The target is the WYL domain-containing protein from Escherichia coli.

Target sequence: GIARILPLRNGRLITCLTDNQEPSPCLIWLPAPNITATFPECFSQLILAIRQCIHISLMTERWYPSLEPCRLIYYSGSWYLIALQKGKLQVFPLADIKSVSLTSERFERRGHIHSLVAEERFISALPHFPFIHKLINTFNL

Starting binder sequence: MSERIEEIKRRLREAFEDGDLDEILEILLEYRKDEDYYFLFVLLFAEIVKEFGILDSEERREEFIEEVKRFMRERSN

The predicted pose of the binder on its target:
């Protein structure tokens, strides 16, 4: 289920804890989402996959057969899925996700990635990720 | 880690000021060997391209992409 949203003052990140001391699958950057807004249907599947360390298949405008889901992040009115594709960082606005399927393949959680994607300078870059991704690829990196 | 990121950022900022795409690429290639280099590049580019106004409009973003494409083509000759 959805973790409780506990807004922090001054625009700081809110950590959503669902059960225990494990890293939260969701981070919310203030201002918080409208509490009456509906969550996409895929939200629960993504939470489960992140907590259970299960690879997902993702359909957007193209097919991604195997992604390692890391975190869901709310920033500036939008939810973003942070995932790895063969070790390479990918960012998907939830609004662009048409479907999610859990696979049978597990992965080992990368704790340092969980910490890095919680940093303000990363979260504030989320709306611009398509351009940044394109730029990095243009340099053949 | 934080001091290292700031040093890399300083070097990139300087190269961007000079419009020196060779230096930008050299810096990126130096750090490509880091285990989490892609995350590092996302952080660095997001901050630097914002500083230089490249994110201000689609036209500026596309102009910069085309400049880098041209540079990479010329370099491969």
């Amino acid at each position: 289920g959805i973790a409780r949203i506990l807004p922090l003052r001054n625009g700081r990140l809110i950590t959503c804890l669902t059960d225990n001391q494990e890293p939260s699958p969701c981070l919310i950057w203030l201002p918080a989402p409208n509490i009456t807004a509906t969550f996409p249907e895929c939200f629960s599947q993504l939470i489960l996959a992140i907590r259970q360390c299960i690879h997902i298949s993702l359909m957007t405008e193209r097919w991604y057969p195997s992604l390692e889901p890391c975190r869901l992040i709310y920033y500036s009115g939008s939810w973003y899925l942070i995932a790895l594709q063969k070790g390479k960082l990918q960012v998907f606005p939830l609004a662009d996700i048409k479907s999610v399927s859990l696979t049978s393949e597990r992965f080992e959680r990368r704790g340092h990635i969980h910490s890095l994607v919680a940093e303000e300078r990363f979260i504030s870059a989320l709306p611009h990720f398509p351009f940044i991704h394109k730029l990095i690829n243009t340099f053949n990196l | 880690m934080s001091e290292r990121i700031e040093e890399i950022k300083r070097r990139l900022r300087e190269a961007f000021e000079d419009g020196d795409l060779d230096e930008i690429l050299e810096i990126l290639l130096e750090y490509r060997k880091d285990e989490d280099y892609y995350f590092l590049f996302v952080l660095l580019f997001a901050e630097i391209v914002k500083e230089f106004g490249i994110l201000d409009s689609e036209e500026r973003r596309e102009e910069f992409i085309e400049e880098v494409k041209r540079f990479m083509r010329e370099r491969s000759n």

All structures and binding effects here are computed estimates, and only experiments could confirm them.

We begin with F45D, I65W and K69L, and there is reason to expect that they make binding much weaker. The binder's F45, on helix 3, starts out against the target's L135, I136 and F139, while I65 and K69 reach the same target helix from helix 4. The mutant cannot be placed reliably. Putting a charge among those hydrophobic residues is a likely problem, and the starting design remains the parent.

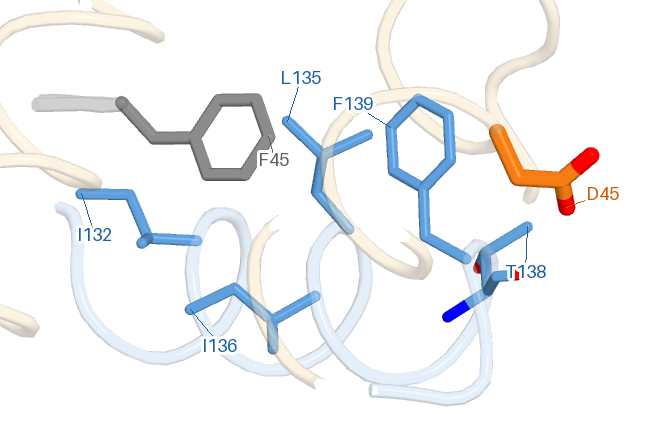
F45D near target L135, I136 and F139, with the mutant laid onto the parent's pose; old side chains are gray, new ones orange and target residues blue. Throughout, dashed lines are the polar contacts of just the one model drawn; a bond that most other predictions lack is treated as absent in the text.

Carrying E6D, R32Q and L43M, the binder forms a predicted interaction that roughly matches the parent's. The shorter D6 loses a salt bridge to the target's R121, while Q32 gains hydrogen bonds to target K88 and N140. M43 keeps leucine's hydrophobic contact with target F122. Gains and losses may cancel, and the parent stays.

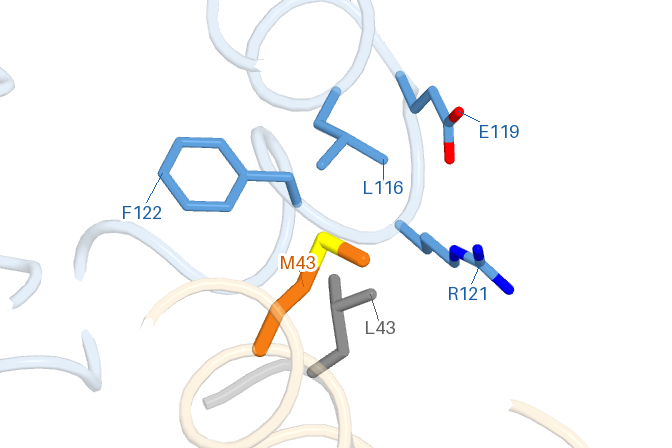
L43M with target L116, R121 and F122.

Next come K9R, L29F, K50R and R61Q: probably tighter than the parent. Position 9 no longer holds a positive charge near the target's R121, and the longer R50 hydrogen-bonds to target S124. On helix 2, F29 brings an aromatic ring against target F139, while Q61 stays on target F131. Less repulsion and new contacts could both help. This becomes the parent.

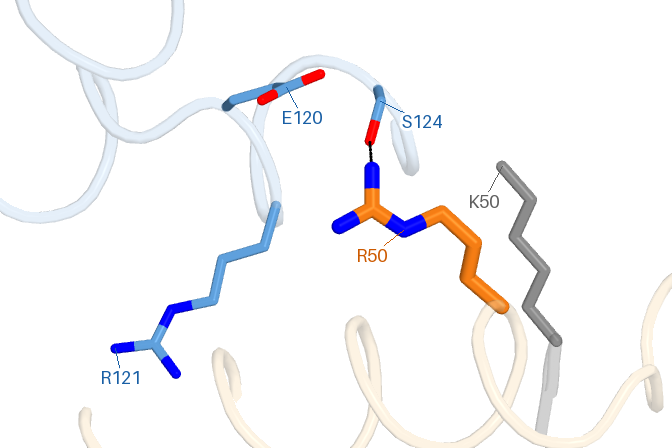
K50R with target R121 and S124.

With Y38N, F41I and I54L, predicted binding deteriorates sharply. The binder's Y38 lies against target K88 and L89 and hydrogen-bonds to the L89 backbone, whereas asparagine only grazes K88. I41 loses phenylalanine's contact with target L141, though L54 still meets target F131. Removing two rings from helix 3 probably leaves too little surface in contact.

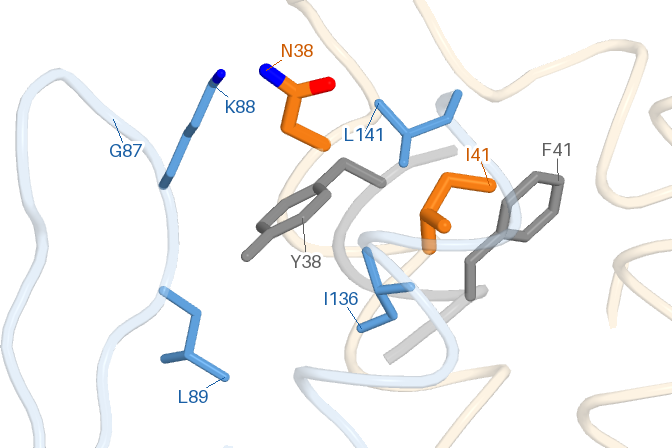
Y38N and F41I with target K88, L89 and L141.

The modeled complex suggests that F29M, F45L and V68E greatly loosen binding, and no dependable arrangement emerges. In the parent, F29 and F45 both touch the target's F139, and V68 touches target T138. Losing both rings while adding a charge nearby may be too much for this largely nonpolar surface.

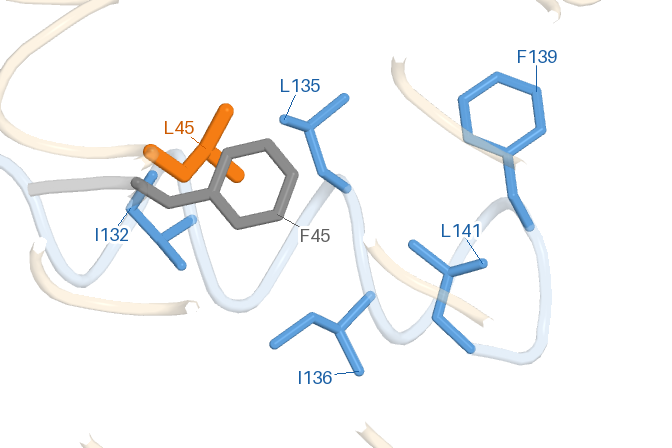
F45L with target L135, I136, F139 and L141.

Provided F39H, V49N and Q61N are present, the binder's hold is expected to loosen considerably. F39 sits among the target's L84, H112, I113 and L116. Histidine keeps I113, meets target L89 and hydrogen-bonds to the target's G87 backbone. N49 gives up valine's contacts with target F131 and I132, while N61 stays on F131. The new hydrogen bond apparently cannot repay the lost hydrophobic contact.

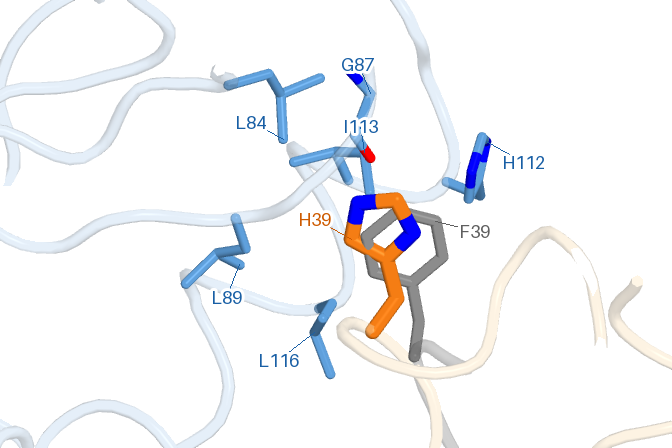
F39H with target L84, G87, L89 and I113.

There is reason to expect that R32W, F39Y and V68R make binding far weaker. R32 touches the target's F139 in the parent, but the mutant has no trustworthy placement to compare. Bulk at 32, a hydroxyl in the hydrophobic niche around 39 and a charge at 68 are all suspects.

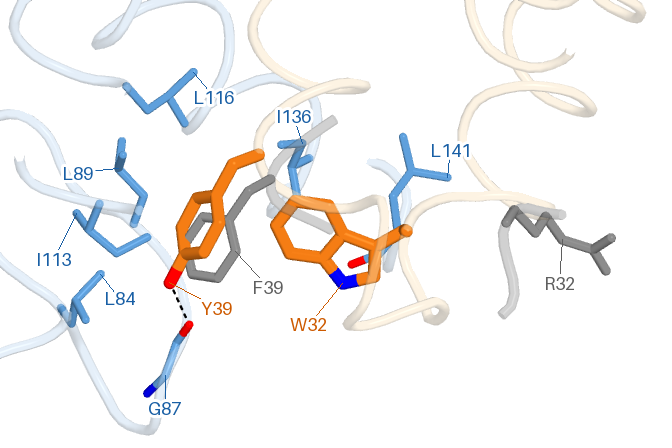
F39Y and R32W with target L84, I113, L116 and L141.

Carrying F45I, A46D and L55W, the binder forms a much weaker predicted interaction. I45 touches only target I132, abandoning L135, I136, F139 and L141. D46 gains a salt bridge with target R121, and W55, in the loop after helix 3, adds I132 to its contacts with target H128 and F131. These gains seem poor compensation for the ring at 45.

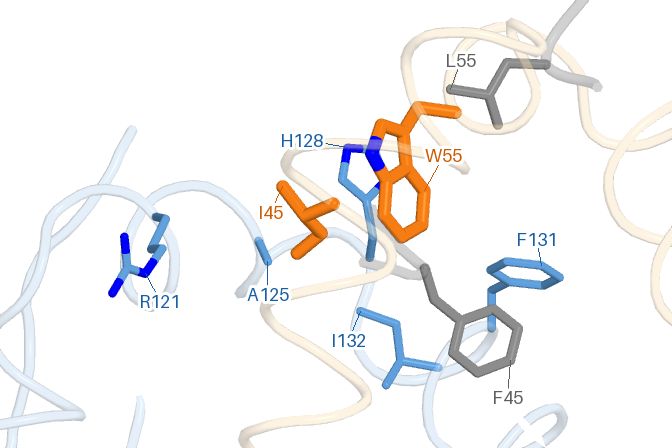
F45I and L55W with target H128, F131 and I132, the parent laid onto the mutant's pose.

Now take L25S, Y38D and F45W: probably looser than the parent. W45 retains the target's L135, I136 and F139, losing L141. D38 keeps the hydrogen bond to target L89 but leaves K88. S25 touches target F139, while the binder's F29 and R32 lose it. Keeping an aromatic ring at 45 may explain why the drop is smaller than with other replacements there.

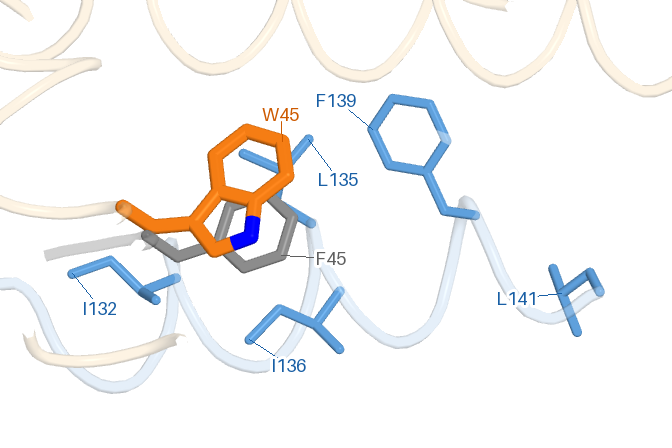
F45W with target L135, I136, F139 and L141.

For L25I, L28A and V49Y, computed binding deteriorates steeply. I25 and A28 both touch the target's F139, but the binder's F29 and R32 come away from it. Y49 meets target H128 in place of F131 and I132, suggesting that tyrosine is too large for the spot valine fills.

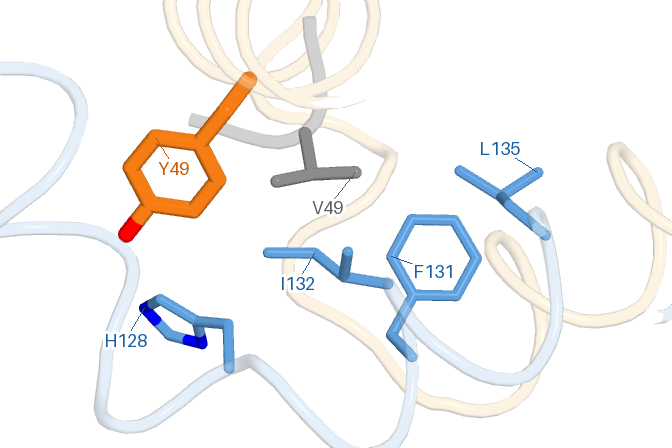
V49Y with target H128, F131 and I132.

The modeled complex suggests that Y38N, V42T and Q61R loosen binding substantially. N38 hydrogen-bonds to the target's K86 backbone but leaves K88 and L89. T42 trades target F122 for L89, and R61 still touches target F131. Asparagine at 38 again accompanies a large drop, so the missing ring is a plausible cause.

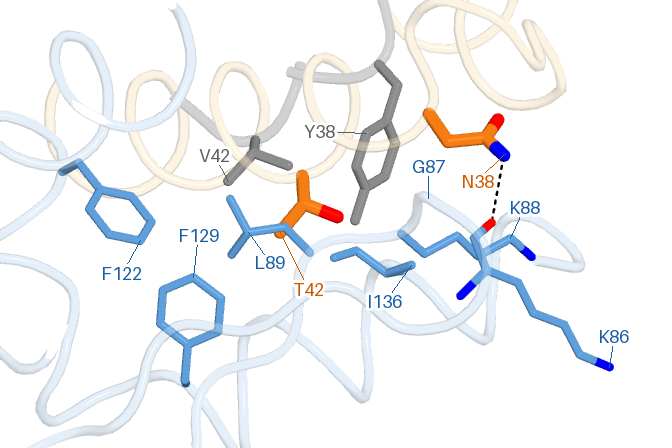
V42T and Y38N with target K86, K88, L89 and F122.

Provided L28Y, V42T and R50A are present, the binder's hold is predicted to tighten. Where leucine touches target F139, Y28 reaches I136 and hydrogen-bonds to N140, suiting a site that is part greasy, part polar. T42 rests on target L89 and I136, and A50 gives up the bond to target S124. The binder also shifts, bringing I5 onto target L116 and R9 into a salt bridge with target E119. This is our new parent, so threonine at 42 alone seems an unlikely explanation for the previous drop.

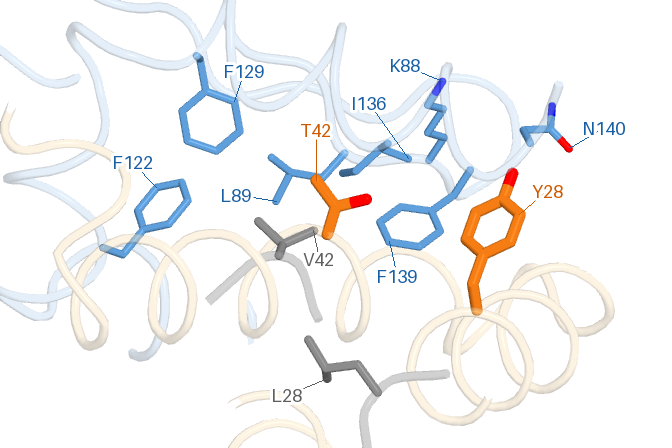
V42T and L28Y with target L89, I136 and N140.

There is reason to expect that F16L, L21V and L43F make binding much weaker. Position 16 has no lasting target contact either way, though it could matter to the fold. V21 loses the target's F139, and F43 trades target L89 for R121. The binder moves, losing its I5 contact and R9 salt bridge, perhaps because the larger ring pushes it aside.

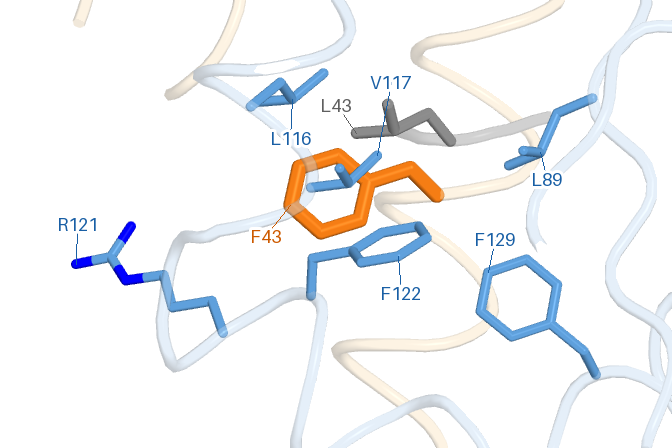
L43F with target L89, L116, R121 and F122.

Carrying R9E, E35W, I54V and L55N, the binder is predicted to interact far more weakly, with no reliable placement. E9 would confront its former salt-bridge partner, target E119, with a like charge. W35 adds bulk beside target K86 and R110, and V54 and N55 offer less hydrophobic surface to target F131. Any of these could contribute.

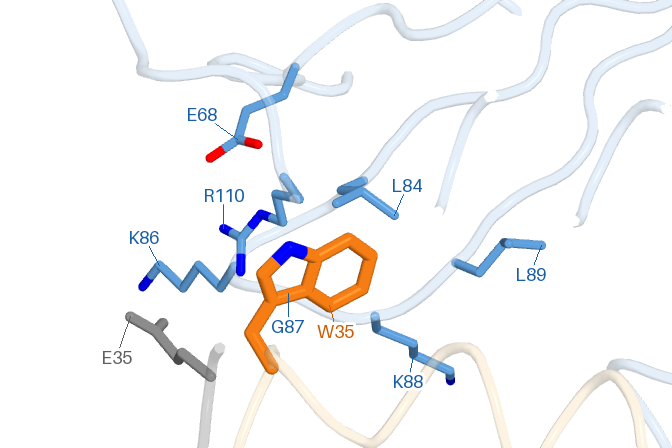
E35W with target K86 and R110, the mutant laid onto the parent's pose.

Consider R9Y, L43F and I54V: probably much looser than the parent. Y9 cannot form the salt bridge to target E119, and V54 slips off target F131. F43 again swaps target L89 for R121 as the binder shifts. The repetition strengthens the suspicion that a ring fits poorly here.

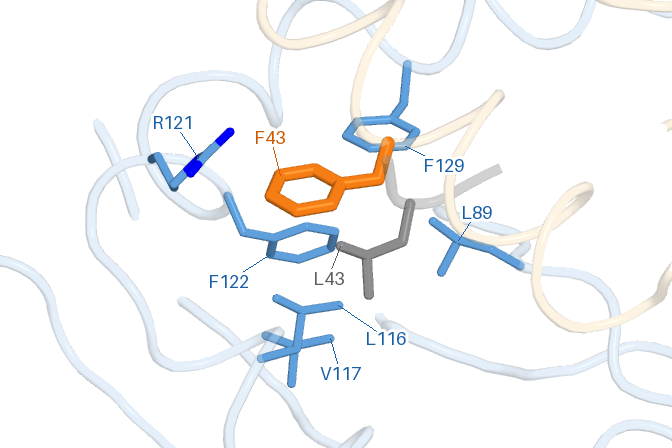
L43F with target L89, L116, R121 and F122.

With Y28L, A46V and L55I, predicted binding deteriorates greatly. Leucine at 28 returns to the target's F139 and forfeits the N140 hydrogen bond. The bulkier V46 trades target F129 for A125, and I55 keeps target H128 but loses F131. The binder shifts again, consistent with Y28 and a small residue at 46 helping to seat it.

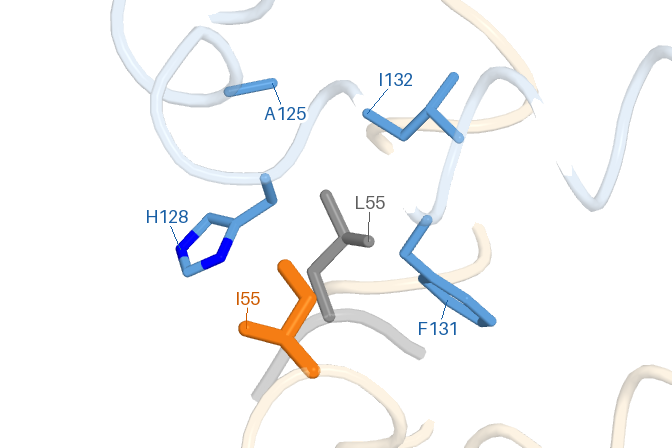
L55I with target H128 and F131.

The modeled complex suggests that Y38F, F39M and V68H loosen binding drastically, leaving the placement uncertain. In the parent, Y38 touches target G87 and K88, F39 nestles among target L84, R110 and I113, and V68 meets target L135, T138 and F139. Losing the ring at 39 or adding polar bulk at 68 could disturb those fits.

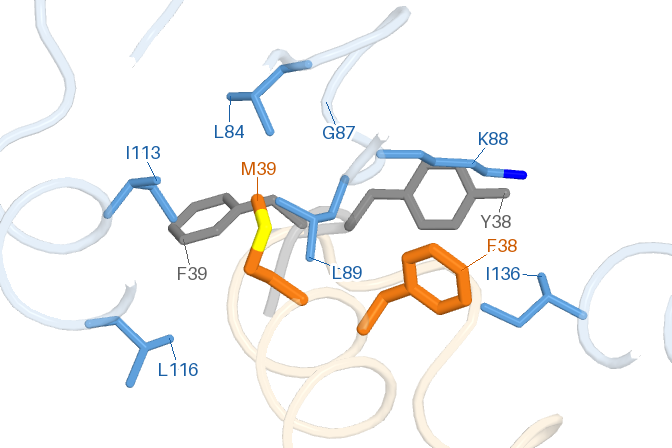
F39M and Y38F with target L84, K88 and I113.

Provided Y38F, I65L and M72I are present, the binder's hold is expected to tighten. F38 stays on the target's K88, so the hydroxyl seems dispensable. On helix 4, L65 keeps target K134 and L135 but leaves F131, and I72 moves from target F139 to L141. The binder's S2 gains a hydrogen bond to target H112, while R9 loses both its salt bridge and its proximity to target R121. The contacts single out no cause. This becomes the parent.

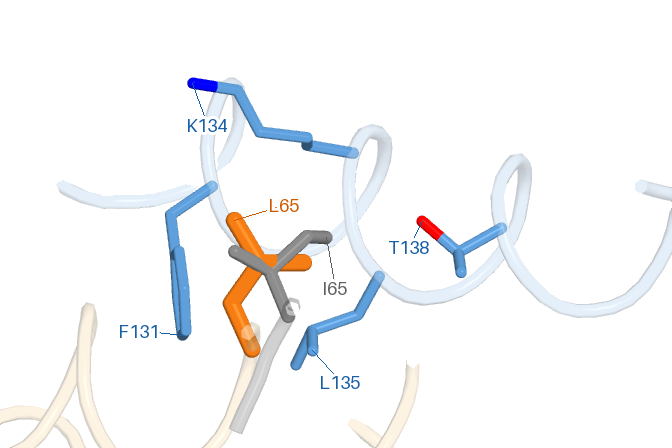
I65L with target F131, K134 and L135.

There is reason to expect that D36E, L40Y, I54V and Q61K make binding neither stronger nor weaker. E36 loses a backbone hydrogen bond to the target's R110, while Y40 gains one to the backbone of target G111. K61 hydrogen-bonds to target H128, and V54 keeps target F131. The exchanges appear to balance, and the parent stays.

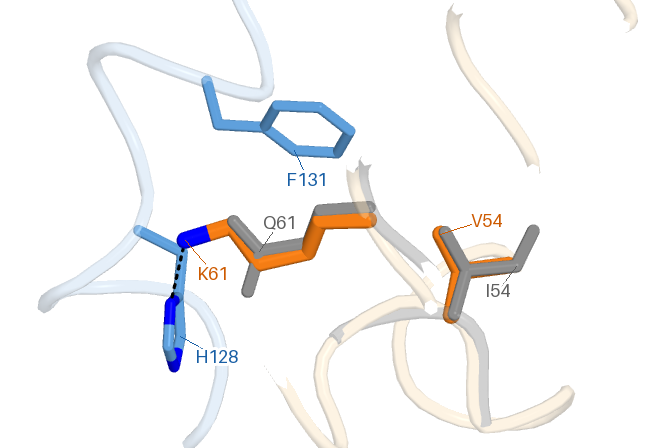
Q61K and I54V with target H128 and F131.

That parent is the best design overall, predicted to bind far better than the start, with a confidently modeled interface. It carries K9R, L28Y, L29F, Y38F, V42T, K50A, R61Q, I65L and M72I.

Its sequence: MSERIEEIRRRLREAFEDGDLDEILEIYFEYRKDEDYFFLFTLLFAEIVAEFGILDSEERQEEFLEEVKRFIRERSN

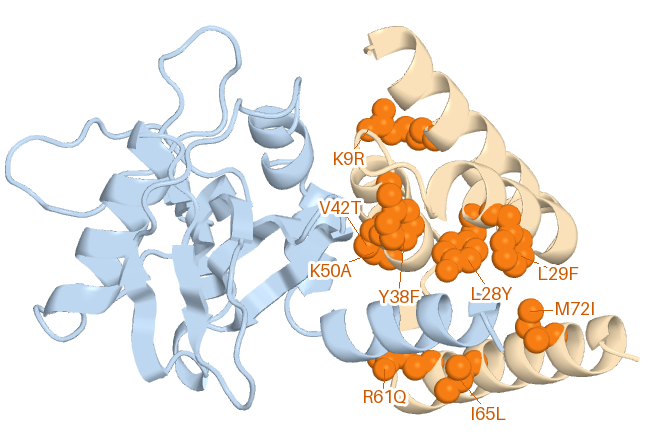
The final complex, target pale blue and binder pale orange, with side chains that differ from the start as orange spheres.

So what does this target want? Mutations came in groups, so each lesson is an inference, but the predictions favor a mostly hydrophobic face centered on the binder's helix 3. They favor phenylalanine at 45 against target L135, I136 and F139, phenylalanine at 39 by target L84 and I113, and rings at 38 and 41. Between these, the favored residues are compact: valine or threonine at 42, leucine or methionine at 43, alanine at 46 and valine at 49.

Around that core, the predictions favor tyrosine at 28 reaching target N140, leucine at 55 by target F131, and aliphatic residues at 65, 68 and 72 along the target's last helix and tail. They disfavor shrinking the core rings, putting rings at 43 or 49, and placing charged or polar residues at 45, 49 or 68. Extra hydrogen bonds and salt bridges seldom appear to make up for lost hydrophobic fit.